The target is a polymerase nucleotidyl transferase domain-containing protein.

Target sequence: MDQSKVEKAVREYREGLEKLFGDQLVGVTLYGSFARGEGREDSDIDVLCVLRGPFDYGEAVRRSSELTASLSLAYDVVLSRVFVSEADLKTRNLPFFMNVRREGVPA

Starting minibinder: SKRERLKEREIERFERLERELRKRGEFTLEDLKILFSYPFLTAEEKMKYLEKFRGSISPEDFRKIEEFIKSLQ

Backbone model:
């Protein structure tokens, strides 16, 4: 999957999330191998989805599950998304396996 | 099929993330919710992987992740 297809997939994902979450969506950030320019054909697209205010993680996953699966199938790629609150992002309270601070690219 | 191929890639990603969590030595309930939130594994498959954590997390946290996995169906 080349970089232009990655950018298109992430843009479509962000637009879909905007429809699902409205003003609650602060933004979508690409990270991981494609953000570093090291992506391969079999690489995941890693995205961080930032939500305003507190939220239930399971509800966010359920609400977005159809969008995530349909785009993953359409682009033949694993869309690996993580939801985080804006507050947790600001306080650096991020899951340990994300390197968004160094490599994140706003979508 | 595409769905089967994507499921295999999701399993590979799951296994990488599990190894990273175990190397850290400490991980949160939130980390586990993220690990078990991906869409192409079934609840049954996720429960099989969750068993690998039984000795590594409290029984209460194990139960909370069981409930989380079931809620995604």

None of these binders was made or tested, so every structure and binding effect here is a prediction.

Once L72R was introduced into the binder's fourth helix, the predicted interaction weakened sharply against the starting design, our first reference. The leucine had rested on the target's G58 and V61, whereas the arginine variant could not be placed with confidence. That small, nonpolar patch probably had no way to accommodate a long, charged side chain.

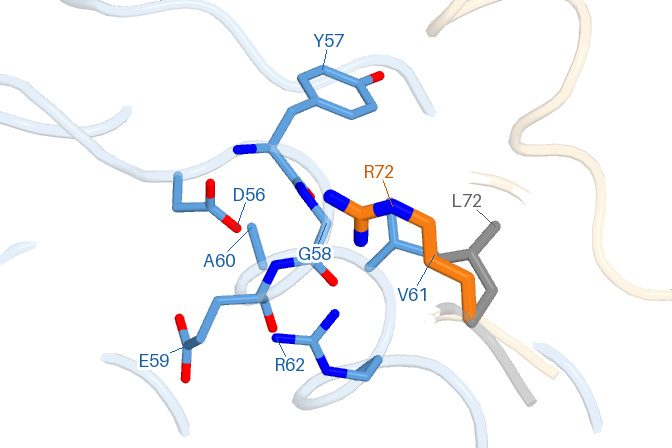
L72R, laid onto the earlier pose near the target's G58 and V61, with the old side chain gray, the new one orange and target residues blue. In every panel, a dashed line is a polar contact in that particular model; the text counts only contacts that most of the models share.

According to the prediction, the R9H variant bound worse than the reference. From the first helix, arginine had lain against the target's D42 and V78 and hydrogen-bonded to the backbone of D76. Histidine kept V78 but bonded to the backbone of D42 instead. Being shorter and mostly neutral, it was probably a poorer match for these acidic loops.

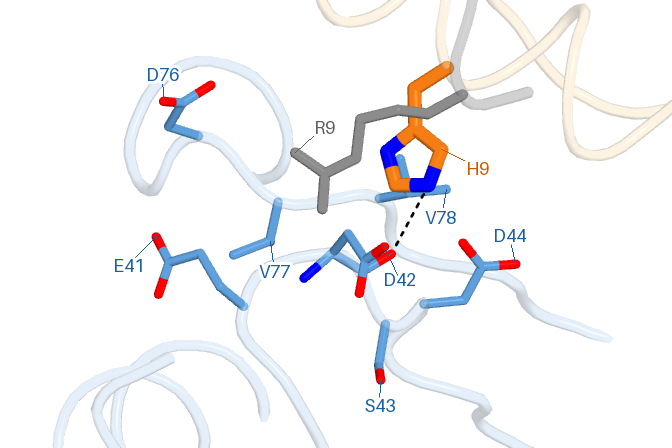
R9H beside the target's D42, D76 and V78.

In comparison to the reference, the binder carrying F40L showed a gain in predicted affinity. The loop phenylalanine had covered the target's A69, S72 and L73, while leucine only grazed A69. However, the binder's neighboring P39 now met the target's S65 and T68, and its R13 settled against D44, although its S37 and Y38 each lost a hydrogen bond. The smaller side chain may have let the loop sit closer to the target helix. This variant became the reference.

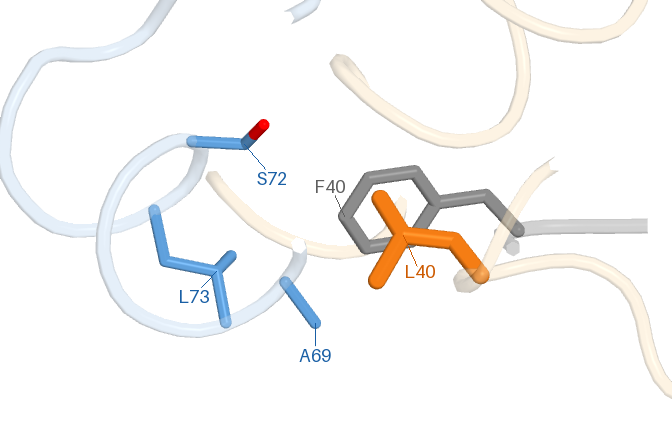
F40L with the target's A69, S72 and L73.

If tested, F68N would be expected to come out far behind the reference. In the fourth helix, phenylalanine had packed against the target's Y57 and G58, and asparagine retained only G58. A small amide offers little to a tyrosine ring, so losing the aromatic contact was the likely cost.

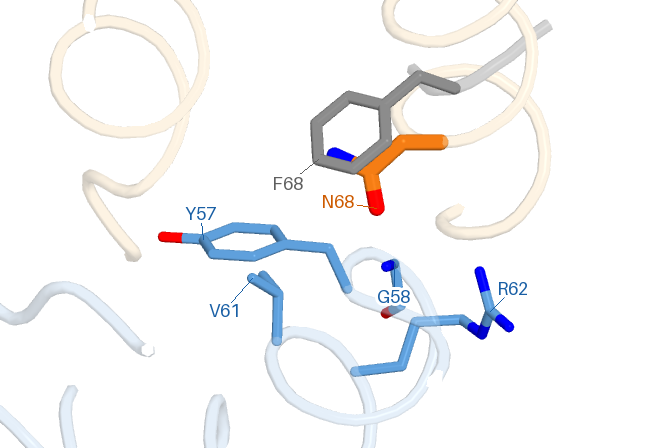
F68N next to the target's Y57 and G58.

With L17V, the binder was expected to bind about as tightly as the reference. Leucine and valine at this first-helix position both touched the target's F97, suggesting that a shorter hydrophobic side chain sufficed. The leucine stayed.

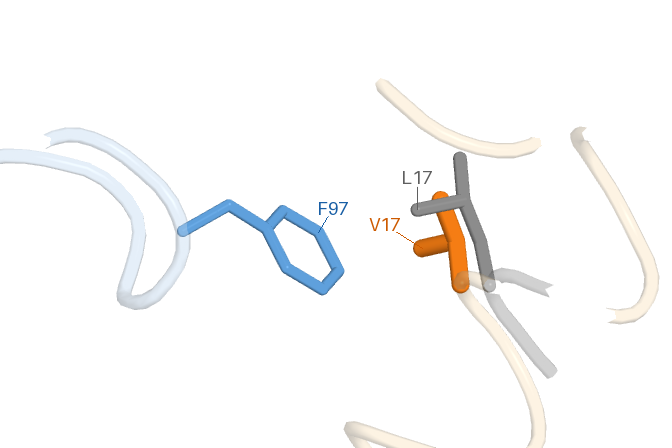
L17V beside the target's F97.

What S37N did, basically, was reduce predicted binding by a wide margin. This second-helix serine had sat against the target's V61, its backbone hydrogen-bonded to R81. Asparagine kept both contacts and added hydrogen bonds to R81, but the binder's P39 left the target's S65 and its S71 lost a bond to R62. The extra bulk may have nudged nearby parts of the interface apart.

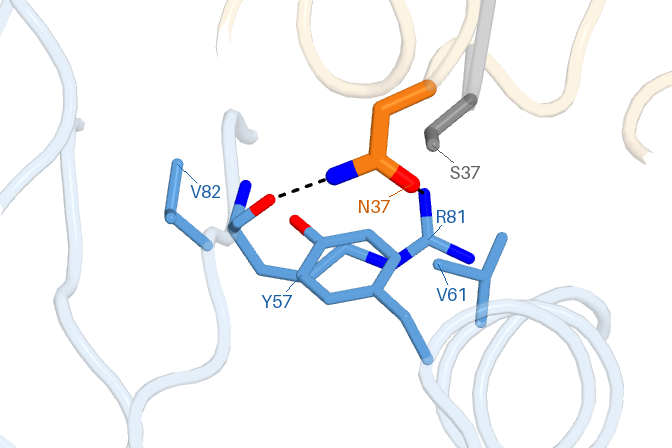
S37N with the target's V61 and R81.

Once E10K was introduced into the first helix, the modelled interaction became far weaker. Glutamate had leaned on the target's V78, and with lysine the complex had no reliable pose. That single contact explained little, though the charge reversal may have strained a stretch of the binder already crowded with arginines.

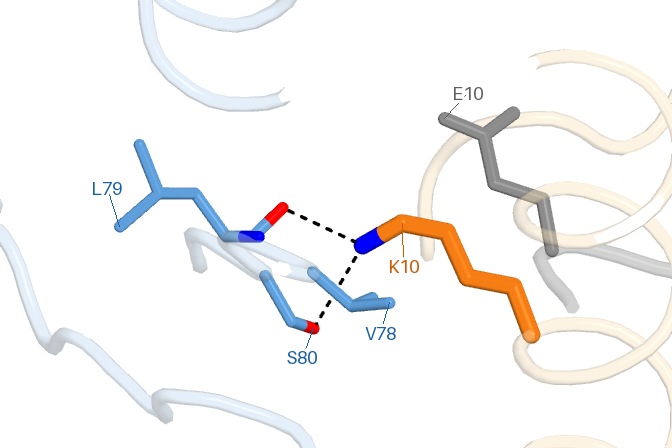
E10K near the target's V78.

According to the prediction, the S37E variant bound much worse than the reference. Glutamate preserved the serine's contacts with the target's V61 and R81, and also packed against and hydrogen-bonded to Y57. Meanwhile, the binder's K33 lost Y57, and its S71 again lost the bond to R62. As with asparagine, a new hydrogen bond apparently could not pay for a larger side chain here.

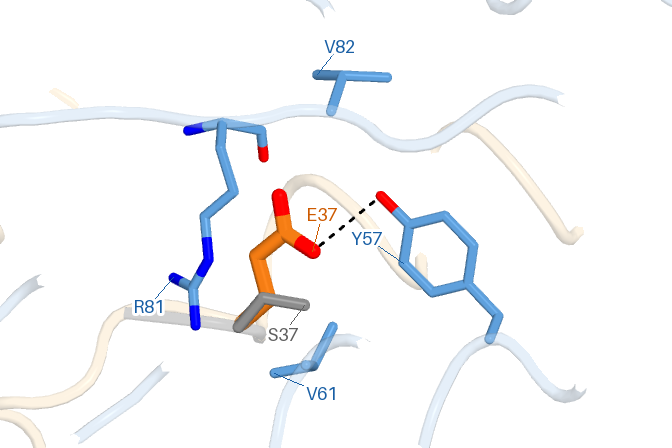
S37E among the target's Y57, V61 and R81.

In comparison to the reference, the binder carrying R24I showed a loss of predicted affinity. Both side chains at this first-helix position touched the target's F96, so the contacts left the result unexplained. Arginine's flexible stem and charged tip may simply have suited the aromatic ring better.

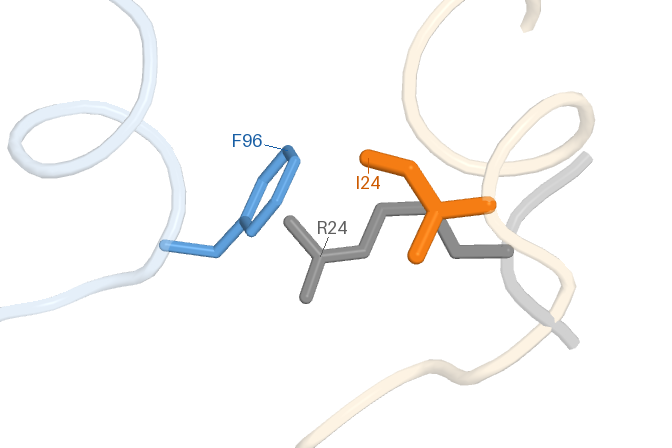
R24I beside the target's F96.

If tested, L21K should come out well behind the reference, the prediction indicated. The first-helix leucine had packed against the target's F96, but lysine found no lasting partner. The binder's L17 and E20 also lost touch with F97 and F96, respectively, suggesting that the leucine had helped hold this part of the helix against the two rings.

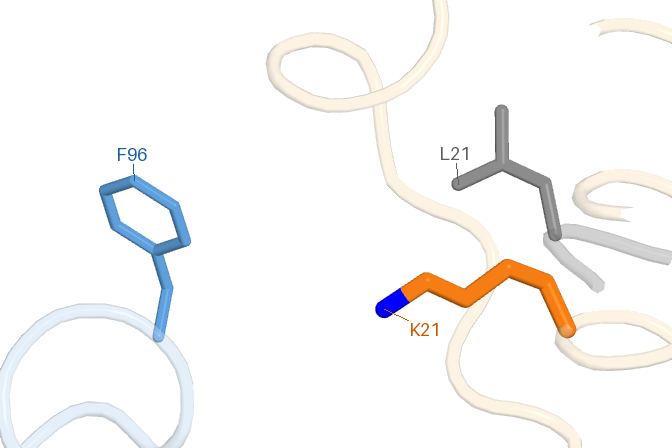
L21K near the target's F96.

With I34N, the binder was expected to bind far less tightly. Isoleucine had reached from the second helix to the target's V82, P95 and F97, and asparagine kept only V82. A new salt bridge between the binder's E30 and the target's R92 did not compensate. The likely problem was a polar amide in a hydrophobic cluster.

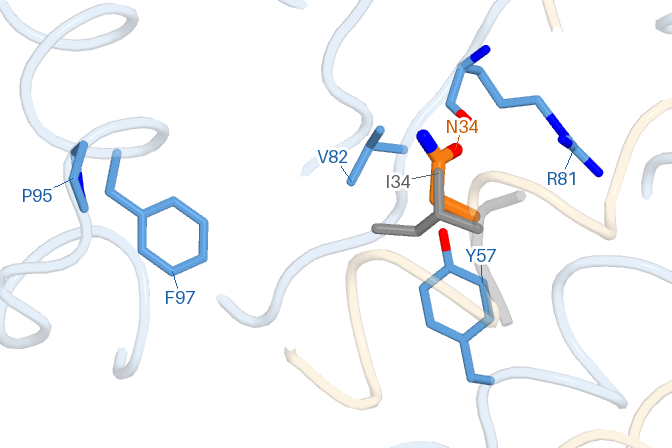
I34N among the target's V82, P95 and F97.

What E20R did, basically, was leave predicted binding about where it was. The first-helix glutamate had touched the target's F96, whereas arginine made no consistent contact, and the binder's L17 slipped off F97. Those contacts seemed dispensable, and the reference was unchanged.

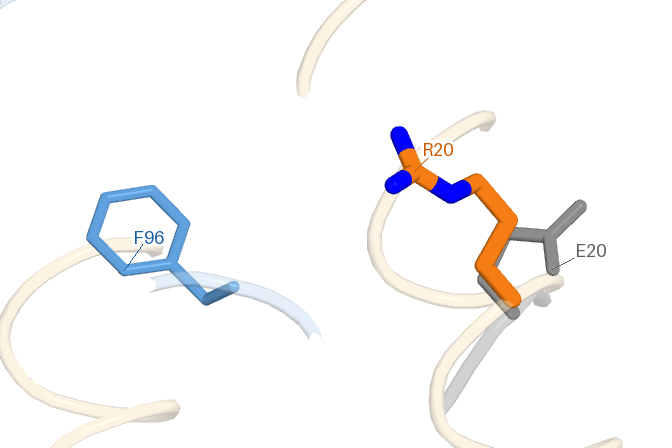
E20R near the target's F96.

Once K2R was introduced, the predicted interaction persisted essentially unaltered. At the start of the first helix, lysine and arginine both hydrogen-bonded to the backbone of the target's L73 and lay against L73 and D76. Either long, positive side chain appeared to serve, and lysine was kept.

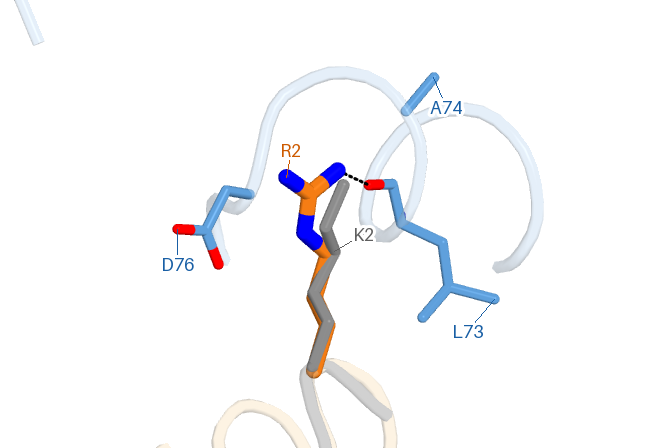
K2R with the target's L73 and D76.

According to the prediction, the L21E variant bound far worse than the reference. Like lysine, glutamate gave up the leucine's contact with the target's F96. Farther along the helix, the binder's R16 lost its salt bridge to the target's D44, and its E10 drew unfavorably close to that same aspartate. With both charges faring badly, hydrophobic character seemed to be what mattered at position 21.

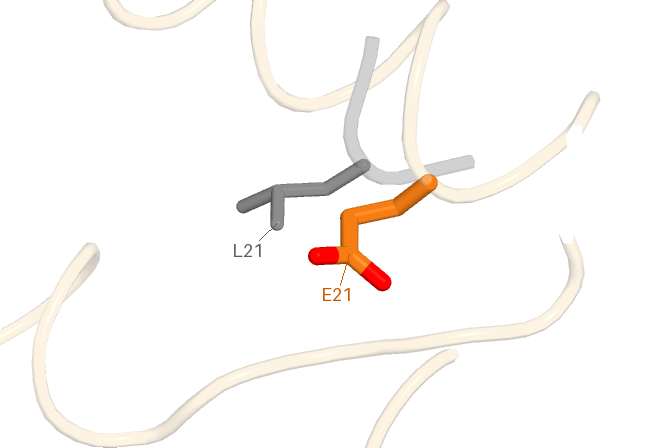
L21E, with the old binder laid onto the new pose and no target residue close enough to be drawn.

In comparison to the reference, the binder carrying L40M showed no real change in predicted affinity. Where leucine had only brushed the target's A69, methionine packed against A69 and L73, but the binder's P39 lost the target's S65. The changes may have cancelled, echoing the earlier hint that more contact from position 40 came at its neighbor's expense. Leucine remained.

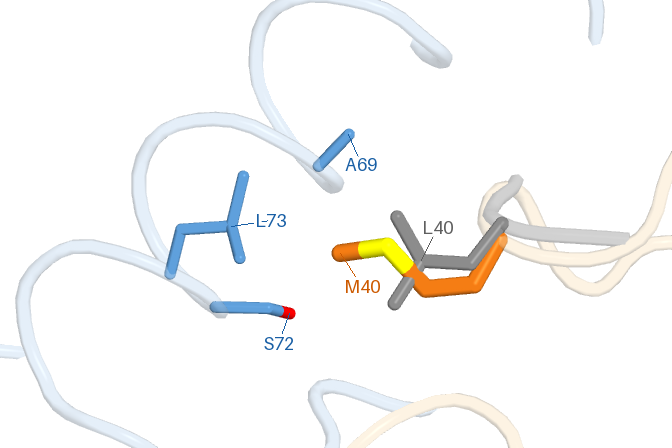
L40M with the target's A69 and L73.

If tested, K2Y would be predicted to fall far behind the reference. Lysine had bonded to the backbone of the target's L73 and touched D76, while the tyrosine variant yielded no trustworthy pose. Since arginine had been tolerated, the position probably called for a flexible, positive side chain.

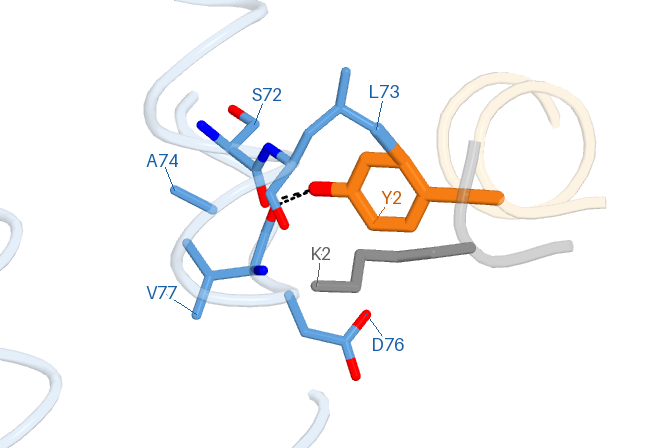
K2Y near the target's L73 and D76.

With L41I, the binder was expected to bind more tightly than the reference. Neither side chain at this loop position kept up any contact with the target. Nearby, however, the binder's Y38 regained its packing and hydrogen bond with the target's S80, while its R13 lost a bond to that serine and its L6 and E20 each shed a contact. The effect was presumably indirect, perhaps through the branched isoleucine reshaping the loop. This variant, which also carried F40L, became the reference.

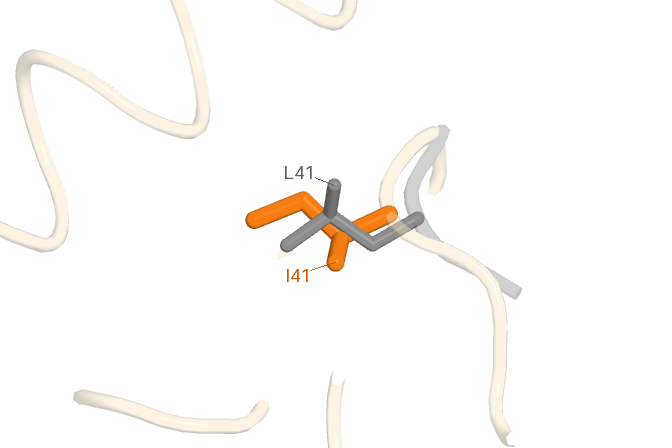
L41I, with no target residue close enough to be drawn.

What R3N did, basically, was cut predicted binding severely. Asparagine in the first helix still touched the target's L73, as arginine had. Elsewhere, the binder's S71 gained hydrogen bonds to the target's R62, but its R16 lost the salt bridge to D44 and its Y38 left S80. The local contact offered no explanation, though asparagine's poor helix-forming tendency or the lost charge might have contributed.

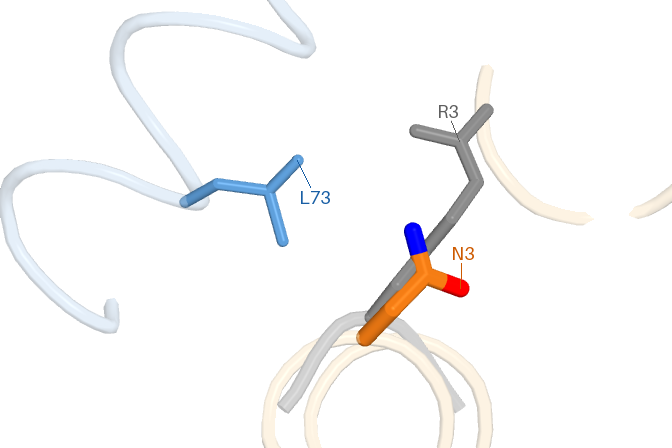
R3N beside the target's L73.

The best design overall combined two replacements, F40L and L41I. It was predicted to bind far better than the starting design, with a confidently modelled interface.

Final sequence: SKRERLKEREIERFERLERELRKRGEFTLEDLKILFSYPLITAEEKMKYLEKFRGSISPEDFRKIEEFIKSLQ

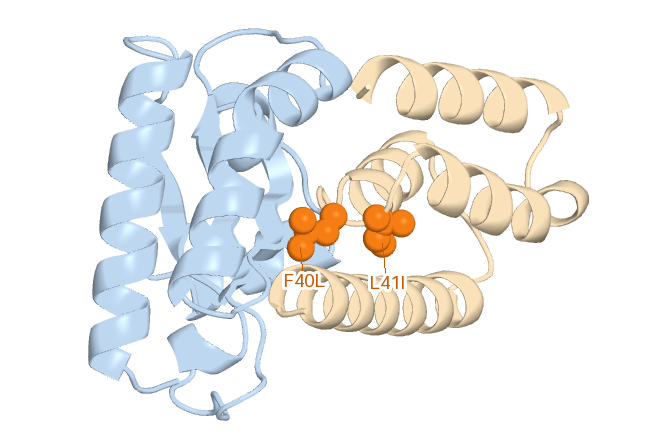
The final complex, with the target pale blue, the binder pale orange and the F40L and L41I side chains as orange spheres.

For this target, the predictions favored long, positive side chains along the binder's first helix: lysine or arginine at position 2 and arginine at 3 near the target's L73, and arginine at 9 beside D42 and D76. The binder's R5, R13 and R16 supplied salt bridges to the target's aspartates but were never varied. More positive charge was not always welcome, as glutamate far outperformed lysine at position 10.

They also favored hydrophobic side chains at binder positions 34, 68 and 72, facing the target's V82, Y57, G58 and V61. Leucine at 21 and arginine at 24 were worth keeping too, although their contacts with the target's F96 were not evident in the final model. Around the binder's loop, the preferred pattern was a small serine at 37, leucine or methionine rather than phenylalanine at 40, and isoleucine at 41, with P39 and Y38 resting on the target. The predictions argued against polar or charged replacements at the hydrophobic positions, a ring at position 2, and enlarging position 37 for the sake of extra hydrogen bonds.